The target was a YppE family protein from Cytobacillus, and the binder was an antibody Fv, a VH and a VL, each numbered sequentially along its own chain.

Target sequence: MSKYKELYDLSIYLLECNDKSLRQLESIKNEEGYEPDFFHAVKPFADKVHEALKEWKKLSLEWIKEQHPKYIYQMQIDTAYENIELVTVQSFYQDTRIKKFKDMHQSIQYLLQSIIEQINERNGAQL

Starting binder, VH then VL: VH: EVQLVQSGAEVKKPGESLKISCKGSGYFLEDVSIHWVRQAPGQRLEWMGSISVFIRVPAYNQKFKDRFVFSLDTSVSTAYLQISSLKAEDTAVYYCARGPRLPLDYWGQGTTVTVSS VL: DIQMTQSPSSVSASVGDRVTITCSASQGIQHFLNWYQQKPGKAPKLLIYHAHFLQSGVPSRFSGSGSGTDFTLTISSLQPEDFATYYCQYHYLDRLTFGGGTKLEIK

The structures and the effects reported here were all computed, the effects from a structure prediction model's scoring of the interface, and none was measured.

### Step 1: CDR-H1, CDR-H2 and CDR-L2

Engagement of the target by the VH E30T + VH S52E + VH V57L + VL H52N variant was predicted to intensify, and all four substitutions went into the working design. VH Glu30 had a salt bridge with target Lys48, which Thr30 only grazed. VH Glu52 replaced a serine's hydrogen bond to target Lys20 with a salt bridge. VH Leu57 stayed against target Ser27 but lost a backbone hydrogen bond to Arg23. VL Asn52 gained side-chain hydrogen bonds to target Asn120 and Asn123, where His52 had made slight contact. The new polar and charged pairings may have outweighed the losses, though the four were never separated.

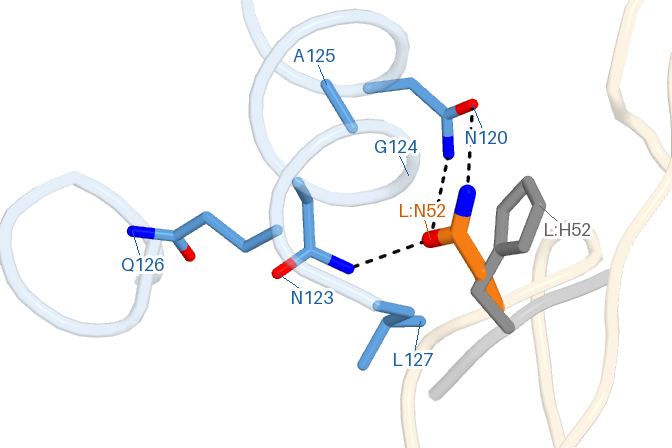
VL H52N near target Asn120, Asn123, Gly124 and Leu127, with the old side chain in gray, the new one in orange and the target in blue. The close-ups each come from a single predicted structure, whose polar contacts are dashed; some don't hold up in repeat predictions, and the text doesn't count them.

### Step 2: CDR-H2

With VH I55F, binding was predicted to improve, and Phe55 was carried forward. Ile55 had lain against target Lys20 and Gln24. Phe55 kept both contacts and added target Phe45 and Phe92, while neighboring VH Pro58 gained a backbone hydrogen bond to target Arg23. A likely reason is that the larger aromatic ring covered more of this partly aromatic patch.

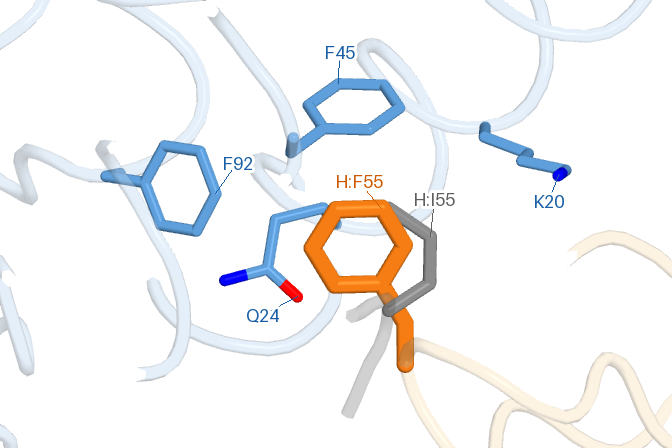
VH I55F beside target Lys20, Gln24, Phe45 and Phe92.

### Step 3: CDR-H2, CDR-H3 and CDR-L1

If the binder was edited by VH E52D + VH P100L + VH R101K + VL L33V, it was expected to bind about as strongly as before, so the working design stayed as it was. VH Asp52 kept the salt bridge with target Lys20. Lys101 formed a new one with target Asp9, and VH Leu102 gained contacts with Ile12 and Glu16. VH residue 100 only brushed Glu16 in either form, and VL residue 33 had no lasting target contact. The added contacts brought no predicted gain, and the model doesn't show why.

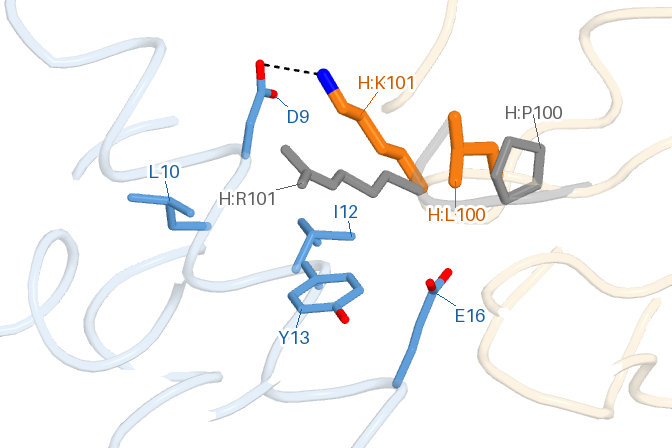
VH R101K and P100L near target Asp9, Ile12, Tyr13 and Glu16.

### Step 4: CDR-L1 and CDR-L3

Summary for VL F32P + VL Y92A + VL L93R: a large predicted setback, and none was kept. Tyr92 had rested on target Leu15 and hydrogen-bonded to Gln113; Ala92 did neither. Arg93 kept contact with target Asp19 but lost Glu16, while Pro32 still touched Ile116. Nearby, VL His31 lost its hydrogen bond to target Tyr8. Lost aromatic surface in VL is a plausible cause, but the three changes can't be told apart here.

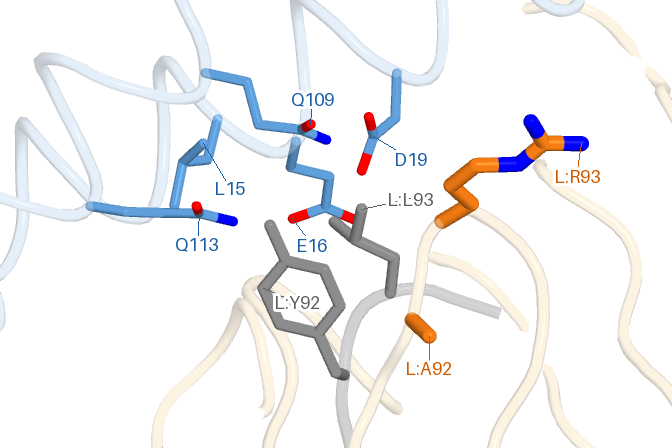
VL L93R and Y92A near target Leu15, Glu16, Asp19, Gln109 and Gln113.

### Step 5: CDR-L2

Introduced into the binder, VL F53S gave a predicted affinity that was compromised, so Phe53 remained. Phe53 had lain against target Lys5, Tyr8 and Asn123, whereas Ser53 had no lasting contact. Two neighbors also lost hydrogen bonds: VL Tyr49 to target Lys5, and the VL His50 backbone to Asn120. Serine was probably too small to replace the ring's surface in this version of the binder.

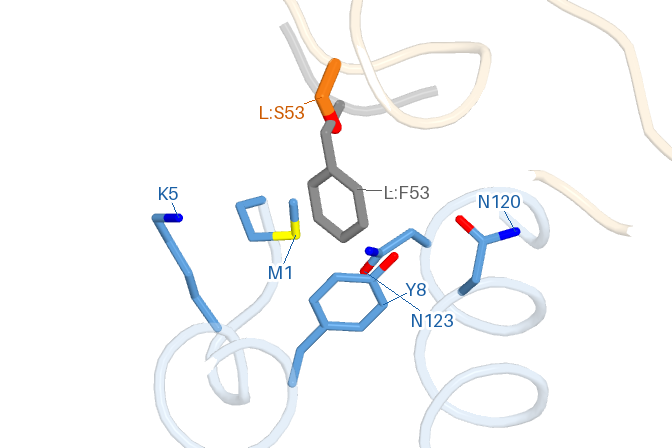
VL F53S near target Lys5, Tyr8, Asn120 and Asn123.

### Step 6: CDR-H3

VH R101V seemed to leave predicted affinity intact, and the working design kept Arg101. The arginine had touched target Asp9 and Tyr13; the valine kept only Tyr13. This suggests that a positive charge at this position wasn't essential.

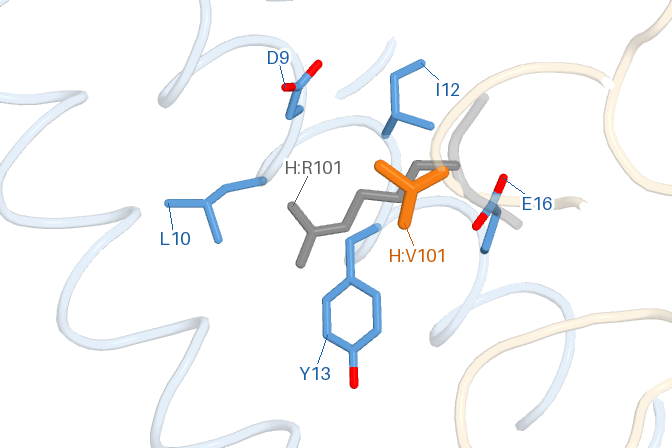
VH R101V near target Asp9, Ile12, Tyr13 and Glu16.

### Step 7: CDR-H2, CDR-L2 and CDR-L3

Engagement of the target by the VH F54Y + VH F55L + VL F53R + VL Y92V variant was predicted to wane sharply, and nothing was carried forward. VH Tyr54 gained a side-chain hydrogen bond to the backbone of target Phe45, and VL Arg53 gained one to Asn120. Against that, VH Leu55 lost target Gln24, and VL Val92 lost both Leu15 and the hydrogen bond to Gln113. The new polar contacts evidently didn't compensate in the model, but the blame can't be divided among the four.

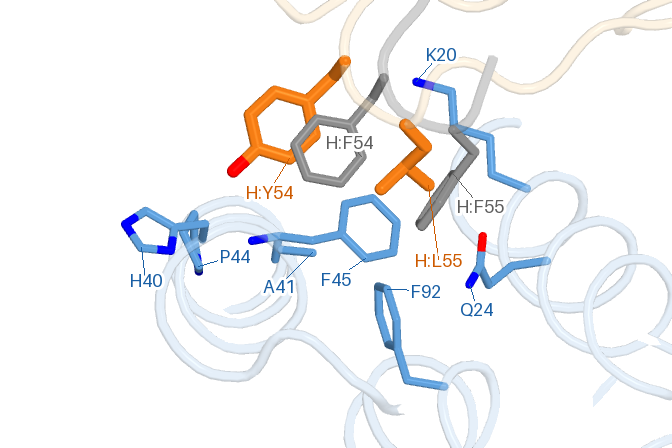
VH F55L and F54Y near target Lys20, Gln24, Ala41, Pro44, Phe45 and Phe92.

### Step 8: CDR-L3

With VL D94T, binding was predicted to improve, and Thr94 joined the working design. Asp94 had only skimmed target Arg23, while Thr94 lay against it. In the starting model, Asp94 had also sat close to target Asp19, so removing one of two like charges may have helped.

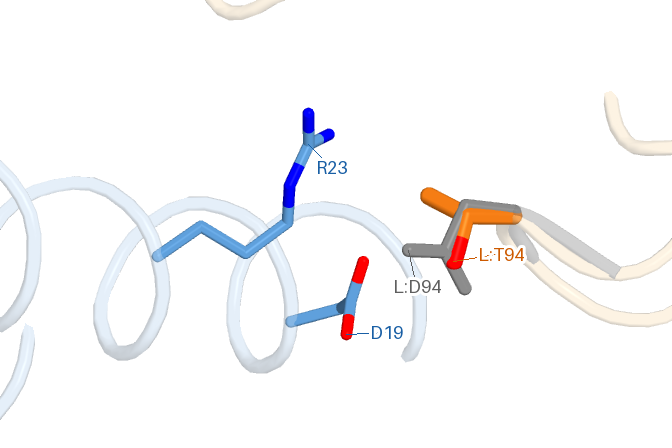
VL D94T beside target Asp19 and Arg23.

### Step 9: CDR-L1 and CDR-L3

If the binder was edited by VL F32Y + VL Y92W + VL L93Y, it was expected to bind less strongly, and the working design was left alone. Trp92 still covered target Leu15 but lost Tyr92's hydrogen bonds to Gln109 and Gln113. Tyr93 hydrogen-bonded to Gln109 yet gave up Leu15 and Glu16, and Tyr32 had only slight contact with Ile116. Aromatic bulk alone perhaps couldn't replace tyrosine's polar contact at 92, though the three came as a set.

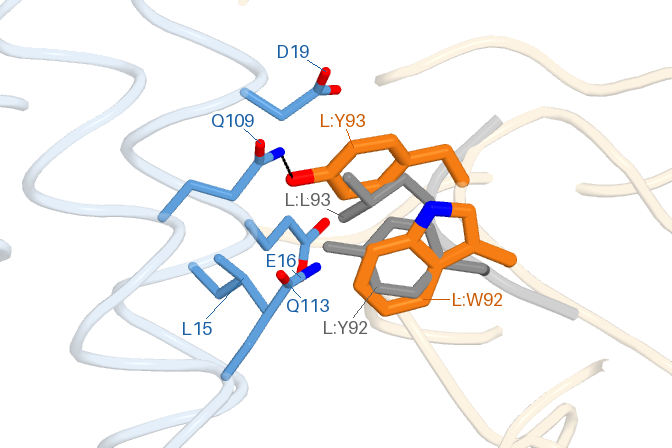
VL L93Y and Y92W near target Leu15, Glu16, Asp19, Gln109 and Gln113.

### Step 10: CDR-L1

Summary for VL H31K: a large predicted setback, so His31 stayed. His31 had hydrogen-bonded to target Tyr8 and touched Ile116, Glu117 and Asn120. Lys31 kept only Asn120, and VL His50 and Asn52 lost hydrogen bonds to that same residue. Lysine's flexible charged chain was probably a poor stand-in for the histidine ring.

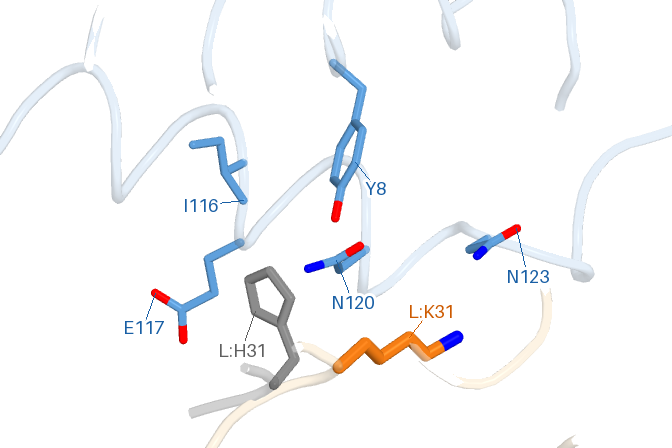
VL H31K near target Tyr8, Ile116, Glu117, Asn120 and Asn123.

### Step 11: CDR-H1, CDR-H2 and CDR-H3

Introduced into the binder, VH D31R + VH L57K + VH R101Y gave a predicted affinity that was badly compromised, and all three were dropped. Arg31 sat close to target Lys48, placing like charges together. Lys57 lost Leu57's contacts with target Arg23, including a backbone hydrogen bond. Tyr101 moved from Ile12 and Tyr13 to Glu16 and Lys20. Adding positive charge near target Lys48 and Arg23 is a likely problem, but no single substitution can be held responsible.

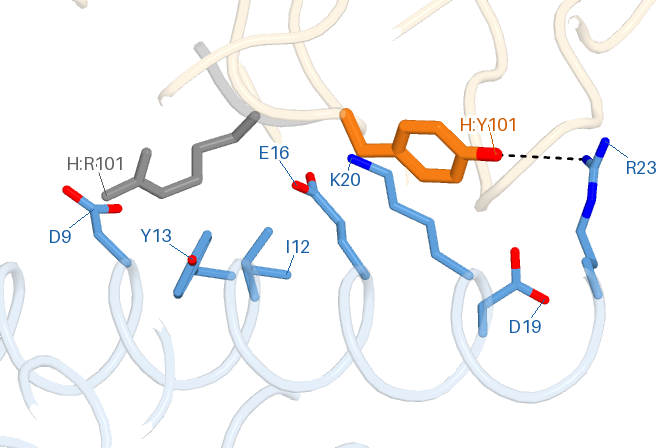
VH R101Y near target Asp9, Ile12, Tyr13, Glu16 and Lys20.

### Step 12: CDR-L3

VL H91F seemed to leave predicted affinity intact, and His91 was retained. Neither side chain had lasting contact with the target, which fits the flat result. Small contact gains by VH Asp31 and Arg101 made no visible difference.

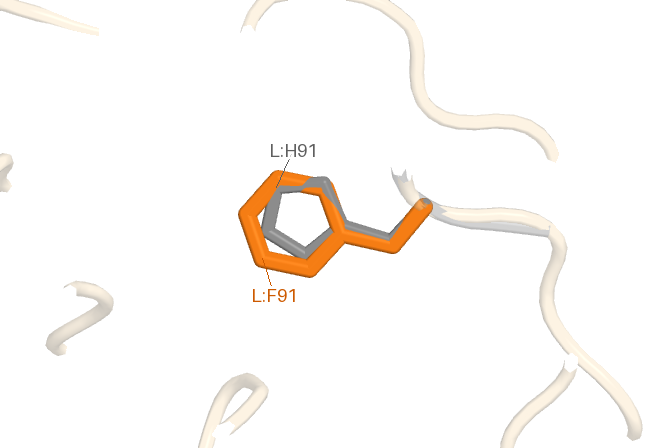
VL H91F, with no target residue close enough to be drawn.

### Step 13: CDR-H1 and CDR-H3

Engagement of the target by the VH L29F + VH G99S + VH P100R variant was predicted to intensify, and all three entered the working design. None of the new side chains had lasting contact with the target, and Arg100 even lost proline's slight touch on Glu16. The contacts therefore don't explain the gain, nor do they show which substitution mattered.

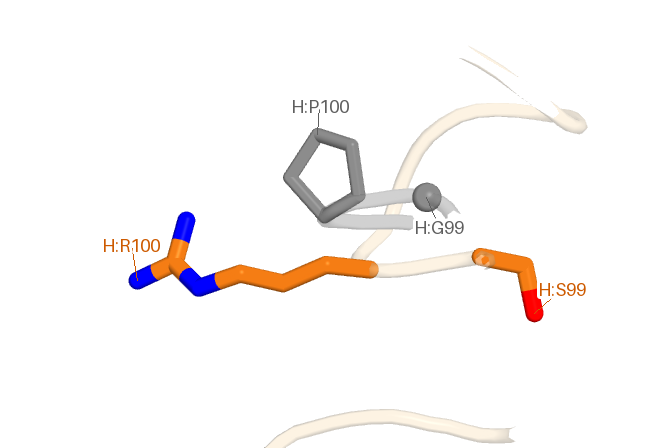
VH P100R and G99S, with no target residue close enough to be drawn.

### Step 14: CDR-L3

With VL Y92A, binding was predicted to weaken, so Tyr92 stayed. This time the substitution stood alone. Alanine lost the contact with target Leu15 and the hydrogen bond to Gln113, and VH Pro58 lost its backbone hydrogen bond to Arg23. Alanine has neither the ring nor the hydroxyl to make tyrosine's contacts.

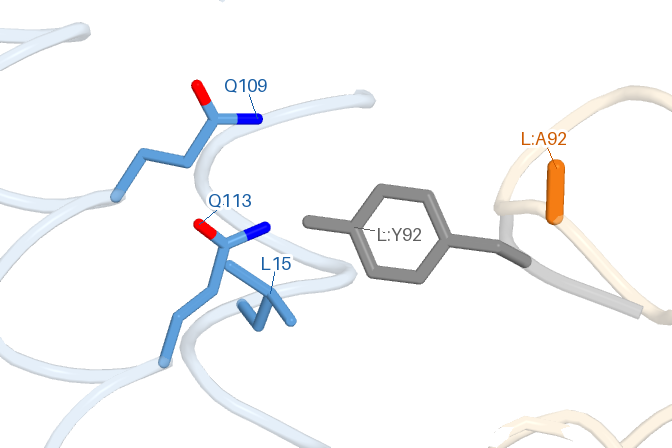
VL Y92A near target Leu15, Gln109 and Gln113.

### Step 15: CDR-L2

If the binder was edited by VL F53S, it was now expected to bind about as strongly as before; the working design kept Phe53. Serine again lost target Lys5 and Tyr8, and VL Tyr49 again lost its hydrogen bond to Lys5. Yet the same substitution had been predicted to hurt in step 5. The binder had since changed at four other positions, so the ring's value may depend on its surroundings; the contacts don't settle it.

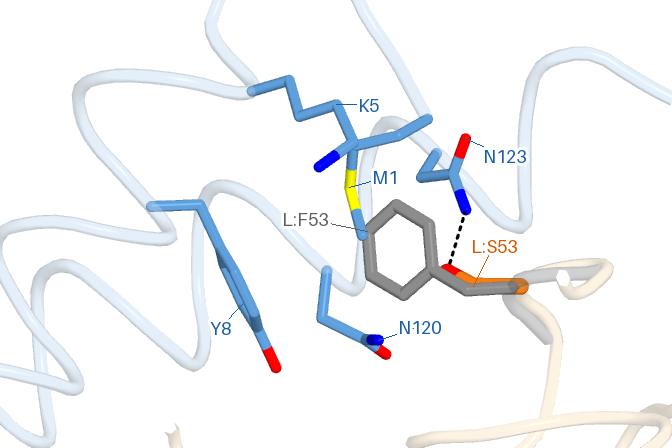
VL F53S near target Met1, Lys5, Tyr8, Asn120 and Asn123.

### Step 16: CDR-H1, CDR-H2 and CDR-H3

Summary for VH D31E + VH E52T + VH R101I: a predicted setback, and none was adopted. Glu31 preserved the salt bridge with target Lys48. Thr52 still touched target Lys20 but lost the salt bridge, and Ile101 moved from Tyr13 to Asp9 and Ile12. The missing charge pair at Lys20 is a reasonable suspect, not an isolated cause.

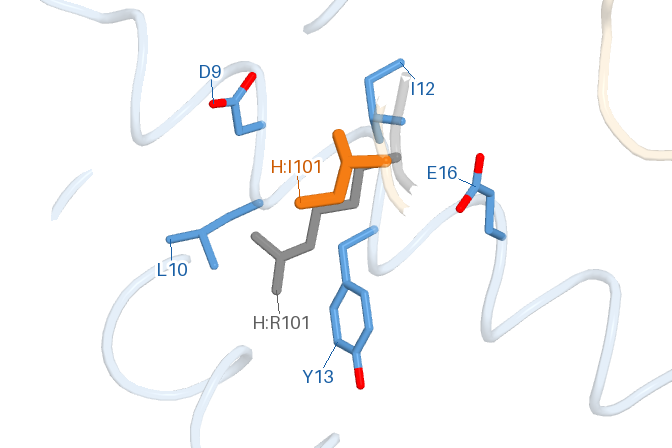
VH R101I near target Asp9, Ile12, Tyr13 and Glu16.

### Step 17: CDR-L1

Introduced into the binder, VL Q30G gave a predicted affinity that was conserved, and Gln30 was kept. The glutamine had only skimmed target Gln113 and Glu117, so there was little contact for glycine to lose.

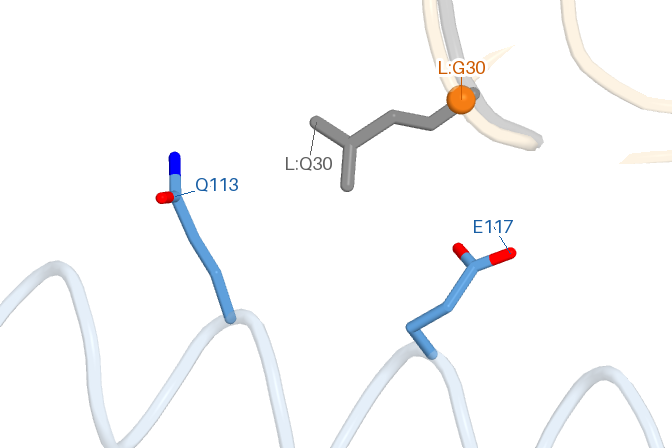
VL Q30G near target Gln113 and Glu117.

### Where the design ended

The best design was the one standing after step 13. It carried VH L29F + E30T + S52E + I55F + V57L + G99S + P100R and VL H52N + D94T, and was predicted to bind far more strongly than the starting binder.

Final binder, VH then VL: VH: EVQLVQSGAEVKKPGESLKISCKGSGYFFTDVSIHWVRQAPGQRLEWMGSIEVFFRLPAYNQKFKDRFVFSLDTSVSTAYLQISSLKAEDTAVYYCARSRRLPLDYWGQGTTVTVSS VL: DIQMTQSPSSVSASVGDRVTITCSASQGIQHFLNWYQQKPGKAPKLLIYHANFLQSGVPSRFSGSGSGTDFTLTISSLQPEDFATYYCQYHYLTRLTFGGGTKLEIK

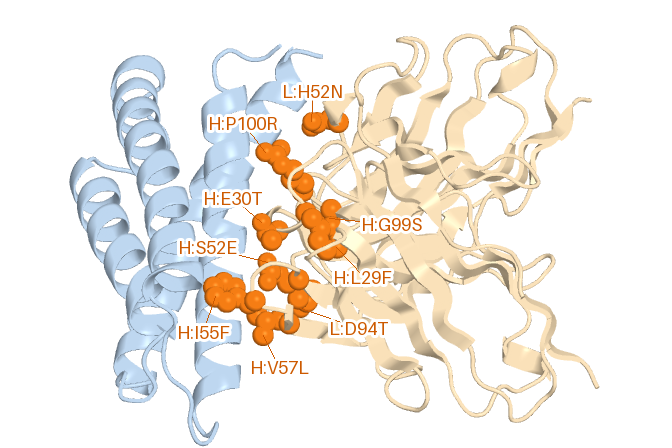
The whole final complex, with the target in pale blue, the binder in pale orange and the side chains changed from the start as orange spheres.

### What this target wants from a binder

The predictions favor an aromatic VH surface over target Lys20, Gln24, Phe45 and Phe92. Phe55 has the clearest support there; keeping Phe54 beside it is sensible but was never tested alone.

Around that patch, the target's positive charges favor acidic partners: VH Asp31 or Glu31 for Lys48, and VH Glu52 or Asp52 for Lys20. Added positive charge at VH 31 or 57 is best avoided, though this rests on combined substitutions. VH 101 is more tolerant, since valine alone held steady.

On VL, His31 and Tyr92 are the positions to protect. Histidine suits the site around target Tyr8 and Asn120, and lysine doesn't. Tyr92 offers both a ring for Leu15 and a hydrogen bond to Gln113, and every replacement tried, alone or in company, was predicted to weaken binding. Leu93 and Phe32 are worth keeping, with less certainty. Asn52 suits Asn120 and Asn123, though its gain came in a group. At VL 94, uncharged threonine is favored over aspartate near target Asp19. Phe53 is a cautious choice, because its loss mattered in one version of the binder and not in another.

Finally, contact counts for only part of this. VL 30 and 91 made little difference, while the predicted gain from VH 29, 99 and 100 came without direct contacts to explain it.